# Antibody variants against a bacterial JAB domain-containing protein

The target is a bacterial JAB domain-containing protein: MKLSKKIKDAIIKHRDACLPRECCGLIVGSMYVPCDNIASEGFELCPKSYVQAARQGAIRAVVHSHPDGDCMPSDMDRAQMRLHGVPWVIVGQNGDFGVYGAGGEND

The starting binder is an antibody Fv: VH: EVQLVQSGAEVKKPGSSVKVSCKASGYTFTRALIHWVRQAPGQGLEWIGEILPLFDAAGYNQKFKDRATLTVDKSTSTAYMELSSLRSEDTAVYYCARTGPYDDGGSGMDIWGQGTLVTVSS VL: DIQMTQSPSSVSASVGDRVTITCKASQGIGNYLAWYQQKPGKSPKLLIYAAGNLASGVPSRFSDSGSGTDFTLTISSLQPEDFATYFCQQTGGLVLTFGGGTKVEIK

Backbone model:
Amino acid sequence: MKLSKKIKDAIIKHRDACLPRECCGLIVGSMYVPCDNIASEGFELCPKSYVQAARQGAIRAVVHSHPDGDCMPSDMDRAQMRLHGVPWVIVGQNGDFGVYGAGGEND
Amino acid sequence: EVQLVQSGAEVKKPGSSVKVSCKASGYTFTRALIHWVRQAPGQGLEWIGEILPLFDAAGYNQKFKDRATLTVDKSTSTAYMELSSLRSEDTAVYYCARTGPYDDGGSGMDIWGQGTLVTVSS
Amino acid sequence: DIQMTQSPSSVSASVGDRVTITCKASQGIGNYLAWYQQKPGKSPKLLIYAAGNLASGVPSRFSDSGSGTDFTLTISSLQPEDFATYFCQQTGGLVLTFGGGTKVEIK
């Protein structure tokens, strides 16, 4: 899965707006849709935010940020990637992107 | 071919519950929103709620939130709608429908199940 | 909830006629509007999504116009297979709502 400049820019804008908290969202069709993170630390998806984002089309990937780290998945991230079976995108502190296929393997 | 195939018609007594199934095929079940919509005889369409199978995340029409439960079984690509405390006015055809995979934002329900008639009578 | 007021409730028309159906939202919904066709005993069929986008396989005689609160579905030259009931739907609000329907009948 390849990320367009438009999608990357939108993700970085959302990450910066959410600092110091993690941002989360979905890639839907050809766009990034910001979602609410309801956790005080890490990220926890707001169900209403996710269902509303999914109204715009099929989910291509789940996105979250690591505002204090690199774009590598944590052990918890890998567990979530395996559980859901959908591509994942992580943006790190320096604006680098990790794109991981379904099941948490490198894309 | 993308399909949503629903369980068969049901006749129920007032006060009971019904659980309608909706089996998806031909697309990646977890990535698309499933809606539930009903239509009473001779009447318009009424939205019950939606579920995103990826996260088991459901949203409900306030009218139904205390009686409706939306679930999925990812292993069988099947969505379920359960409606409890049935009344005669719950007699309707119940549809499942998915949100279409459109690139340009804002989506309609592009694929619908065939409908499940639920009749509530004493 | 956003109310969708659809008019007329029915229209009698002949093959070849131009048919216009209107739909009004109780508040602005941007372009988050869809149109459906339903024949007796059948499921609804999506015609138009995101106001102005023709769904796959839908003939070009179907079009819509409008934005915000006022929307119009037009059938430019009615065909025998177009006798059906038509519904609008808003997809922008928290609760999704449909118009009351417009039955297009043979004159």

The prefixes H: and L: mark the binder's heavy and light chains, and target residues carry none. Numbering is sequential along each chain.

The site centres on a target helix bearing Pro47, Tyr50, Val51, Ala54 and Arg55, beside a largely nonpolar patch formed by Ile59, Val62, His84 and Val86. The first two heavy-chain binding loops cover this surface, while both chains surround Arg55. All structures and binding effects here are computed rather than measured, and may be mistaken.

## H:R31I + H:G106D

The predicted affinity conferred by H:R31I + H:G106D roughly equals that of the start, which remains the running best. H:Ile31 trades the arginine's packing against Val86 for Ala58, but keeps the hydrogen bond to Ile59. That bond joins two backbones, which may explain the tolerance. H:Asp106, like the glycine, only grazes Arg55 and Gln56.

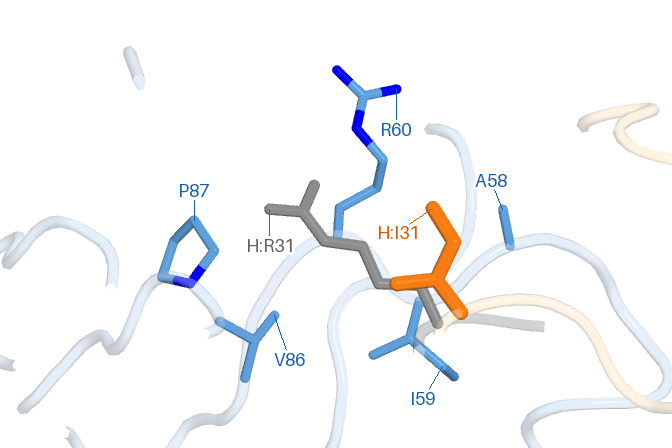
H:R31I near Ala58, Ile59 and Val86, with the old side chain gray, the new one orange and target residues blue. Each close-up shows one of several predicted models, with close polar atoms joined by dashes; the text goes by what most predictions agree on, which may be fewer bonds.

## H:L52I + H:L54H

With H:L52I + H:L54H in place, the target is predicted to be engaged worse than by the running best. H:Leu52 rests against Tyr50 and Ala54, and H:Leu54 against His84 and Val86. The candidate cannot be placed reliably. Altered branching or the more polar histidine could each disturb this packing.

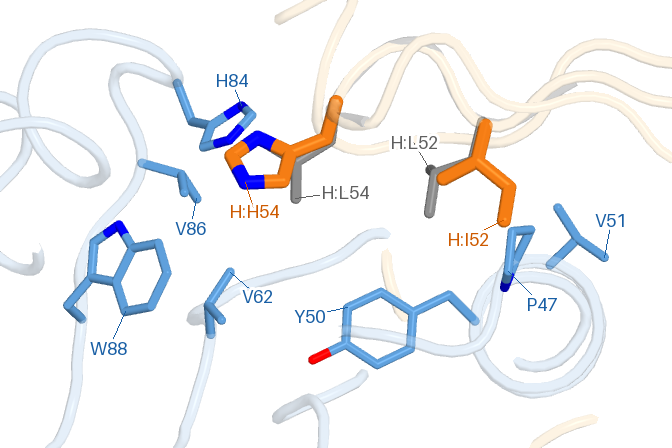
H:L52I + H:L54H, superimposed on the earlier pose, near Tyr50, His84 and Val86.

## H:E50Y + L:T91N

The computed consequence of H:E50Y + L:T91N is that binding worsens. H:Glu50 touches Val51 and forms a salt bridge with Arg55, which L:Thr91 scarcely reaches. The new arrangement is uncertain, but tyrosine cannot supply the negative charge, a plausible cause of the decline.

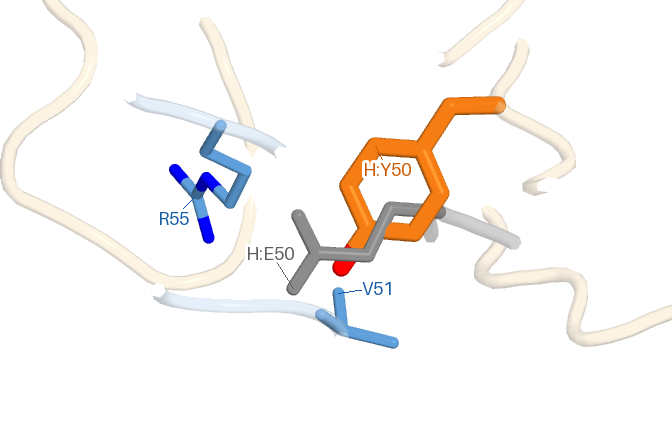
H:E50Y beside Val51 and Arg55.

## H:L54E

When it comes to H:L54E, modelled binding gets worse. Besides packing against His84 and Val86, H:Leu54 hydrogen-bonds to His84 through its backbone. No dependable pose emerges for glutamate, whose charge is probably costly to bury here.

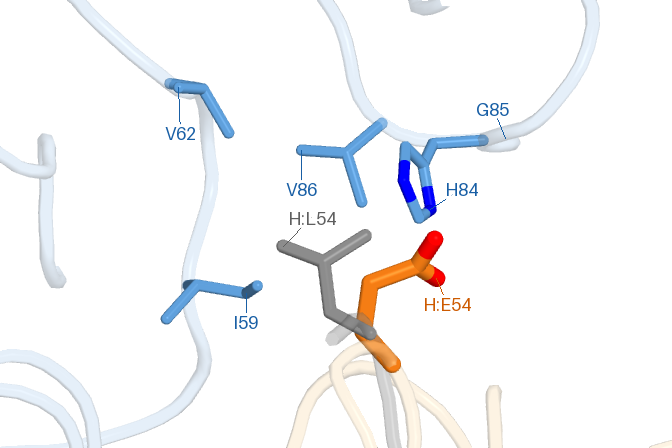
H:L54E among Ile59, Val62, His84 and Val86.

## H:G105P

For the H:G105P variant, the predicted affinity declines. H:Gly105 merely brushes Met31 and Gln56, and the candidate's placement is unresolved, so contacts do not explain the loss. Proline may forbid a loop shape that glycine allows.

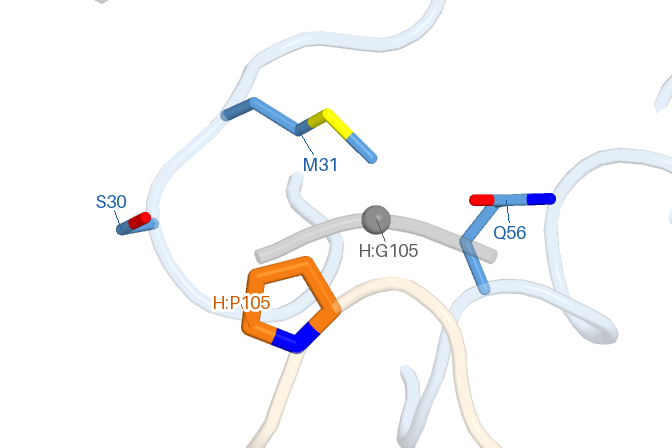
H:G105P near Ser30, Met31 and Gln56.

## H:R31K + H:T99E

In predicted binding, the H:R31K + H:T99E variant is impaired. H:Arg31 lies against Ile59 and Val86, and H:Thr99 against Arg55. Glutamate might seem a natural partner for Arg55, yet no reliable complex results. It may crowd a spot already served by H:Glu50, although the lysine could also contribute.

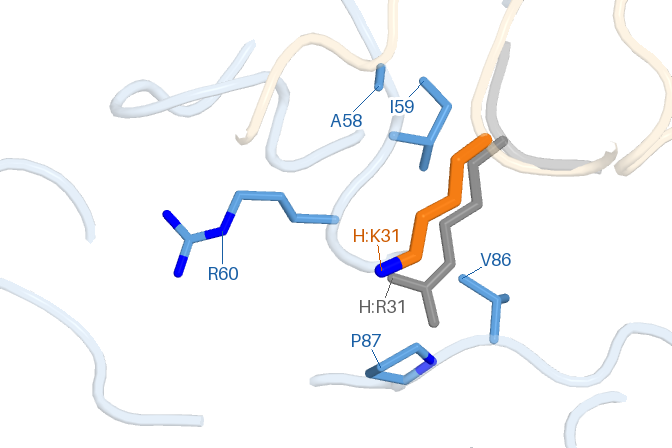
H:R31K, superimposed on the earlier pose, near Ile59, Arg60 and Val86.

## H:L33V

The expected affinity conferred by H:L33V trails that of the running best. H:Leu33 spans Val51, Ala54 and Arg55 on the helix. Valine's contacts are uncertain, but since it is also nonpolar, its shorter reach is a likely cause.

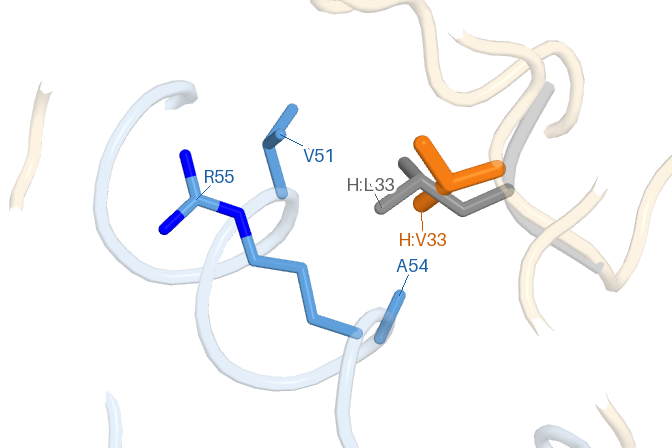
H:L33V facing Val51, Ala54 and Arg55.

## H:E50I + L:L96D

With H:E50I + L:L96D in place, modelled engagement is weaker than with the running best. The pair removes the H:Glu50 salt bridge to Arg55 and the leucine packed against that same arginine. No convincing pose remains, suggesting that L:Asp96 cannot make up for these losses.

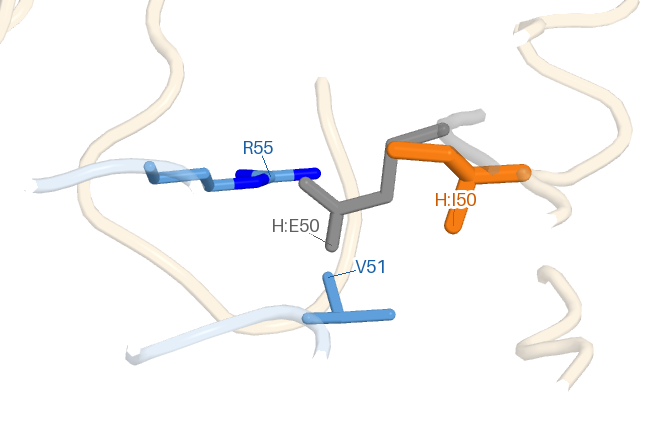
H:E50I beside Val51 and Arg55.

## H:A57L + H:Y102Q

The computed consequence of H:A57L + H:Y102Q is that binding improves. H:Leu57 keeps the alanine's contact with Pro47 and extends to Leu45. Whereas H:Tyr102 only skims the target, H:Gln102 rests on Gly29 and hydrogen-bonds to both the backbone and side chain of Ser30. Added nonpolar packing, better polar pairing or both may be responsible. This candidate becomes the running best.

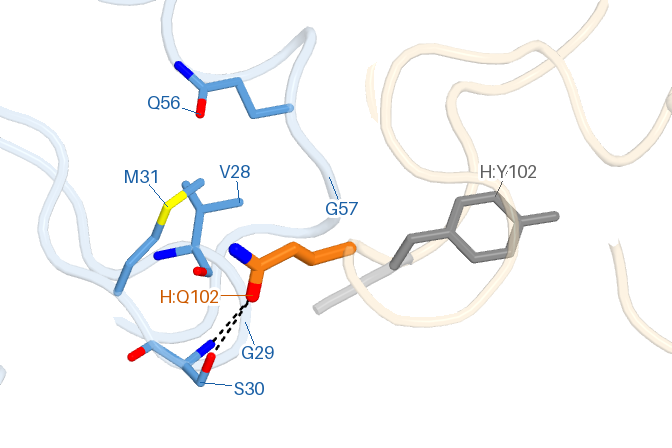
H:Y102Q near Val28, Gly29, Ser30 and Met31.

## H:E50D + H:S107Y

When it comes to H:E50D + H:S107Y, predicted binding gets far worse. Both original residues hold Arg55, H:Glu50 by its salt bridge and H:Ser107 by a hydrogen bond between backbones. The candidate has no trustworthy pose. Aspartate may be too short despite keeping the charge, or tyrosine too bulky.

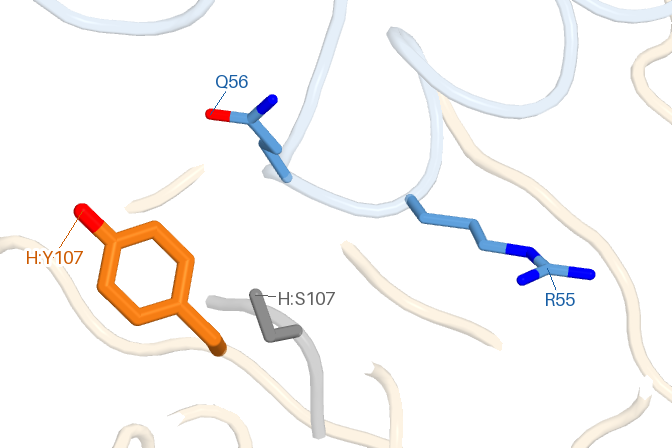
H:S107Y, superimposed on the earlier pose, near Arg55 and Gln56.

## H:L33K + H:L52I

For the H:L33K + H:L52I variant, the computed affinity declines sharply. The two leucines meet at Ala54, with H:Leu33 also touching Arg55 and H:Leu52 touching Tyr50 and Ile59. The new geometry is unresolved, but lysine could repel Arg55, and isoleucine may fit the helix poorly.

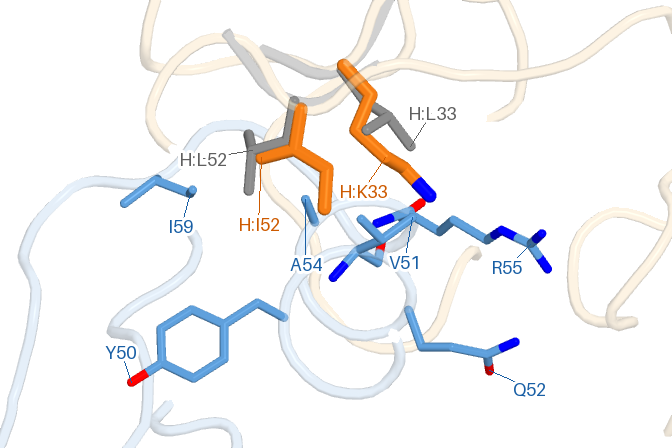
H:L33K + H:L52I, superimposed on the earlier pose, near Tyr50, Ala54, Arg55 and Ile59.

## H:L33H + H:L54R

In predicted binding, the H:L33H + H:L54R variant is severely impaired. H:Leu33 covers Ala54 and Arg55, while H:Leu54 nestles among Ile59, His84 and Val86. The candidate cannot be positioned with confidence. Polar or charged groups probably substitute poorly for these leucines.

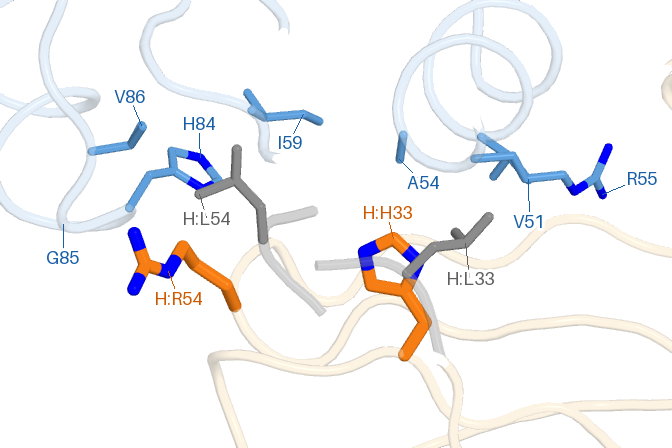
H:L33H + H:L54R near Ala54, Arg55, Ile59, His84 and Val86.

## H:A58M + H:S107R

The predicted affinity conferred by H:A58M + H:S107R far exceeds that of the running best. H:Arg107 retains the serine's backbone bond and adds packing against Arg55 and Gln56, which apparently offsets placing two positive charges close together. H:Met58 just grazes Val51, where alanine has no steady contact. Elsewhere, H:Leu57 gains Tyr50 and H:Gln102 gains Val28. Neither replacement can be credited alone, and both are carried forward.

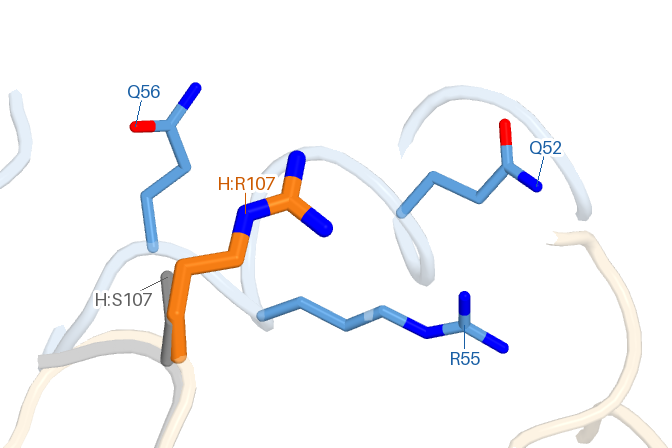
H:S107R beside Gln52, Arg55 and Gln56.

## L:L94D

With L:L94D in place, the target is predicted to be engaged better than by the running best. L:Leu94 simply leans on Lys48, whereas L:Asp94 forms a salt bridge with it and a hydrogen bond to Gln52. The backbone bond to Arg55 persists, though H:Gln102 loses its Gly29 contact. An acid appears to suit this polar stretch of helix, and the replacement is kept.

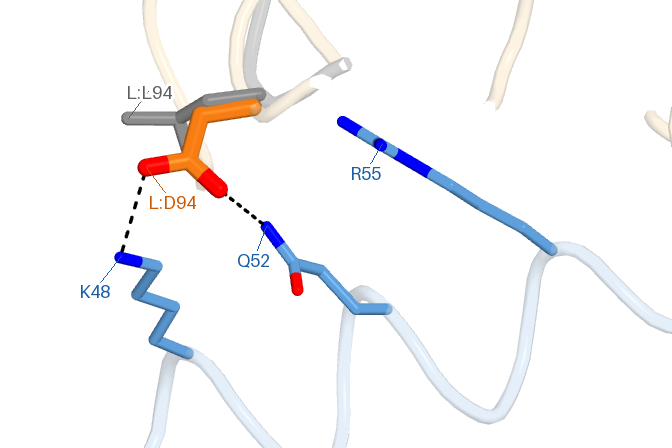
L:L94D beside Lys48, Gln52 and Arg55.

## H:L52F + H:R107Y

The computed consequence of H:L52F + H:R107Y is that binding worsens greatly. H:Phe52 adds Leu26 and Tyr50 to the leucine's contacts, but H:Leu54 loses Ile59 and H:Leu57 loses Leu45, perhaps because the ring displaces the loop. H:Tyr107 still touches Gln56 but gives up both the hydrogen bond and the packing with Arg55. Either replacement could account for the loss, and neither is kept.

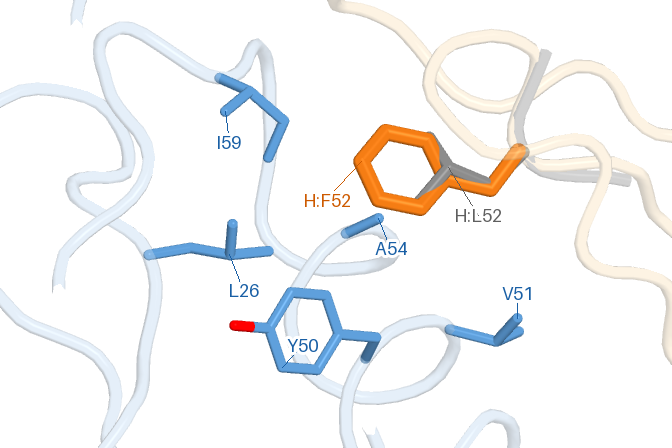
H:L52F among Leu26, Tyr50, Ala54 and Ile59.

## H:A57L + H:A58M + H:Y102Q + H:S107R + L:L94D

The overall best carries these replacements and is predicted to bind far better than the start: VH: EVQLVQSGAEVKKPGSSVKVSCKASGYTFTRALIHWVRQAPGQGLEWIGEILPLFDLMGYNQKFKDRATLTVDKSTSTAYMELSSLRSEDTAVYYCARTGPQDDGGRGMDIWGQGTLVTVSS VL: DIQMTQSPSSVSASVGDRVTITCKASQGIGNYLAWYQQKPGKSPKLLIYAAGNLASGVPSRFSDSGSGTDFTLTISSLQPEDFATYFCQQTGGDVLTFGGGTKVEIK

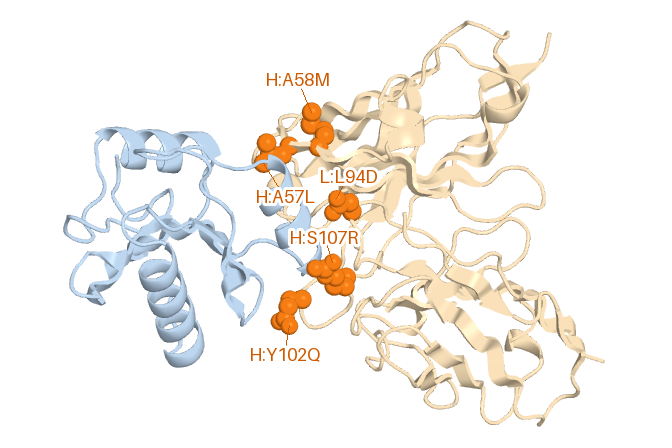
The whole complex, with the target pale blue, the binder pale orange and side chains that differ from the start as orange spheres.

The predictions favor a binder that surrounds Arg55, with a salt bridge from H:Glu50, packing from H:Leu33, H:Thr99, H:Arg107 and L:Leu96, and backbone hydrogen bonds from H:Arg107, L:Gly93 and L:Asp94. Alongside, they favor nonpolar H:Leu52, H:Leu54, H:Phe55 and H:Leu57 over the helix and neighbouring patch. Polar side chains suit the edges, with H:Gln102 at Ser30 and L:Asp94 at Lys48 and Gln52.

Single replacements argue against shortening H:Leu33, putting an acid in place of H:Leu54 or changing H:Gly105 to proline. Paired replacements suggest, less firmly, keeping H:Glu50 and H:Leu52, avoiding histidine or positive charge at heavy-chain positions 33 and 54, and avoiding tyrosine in place of H:Arg107.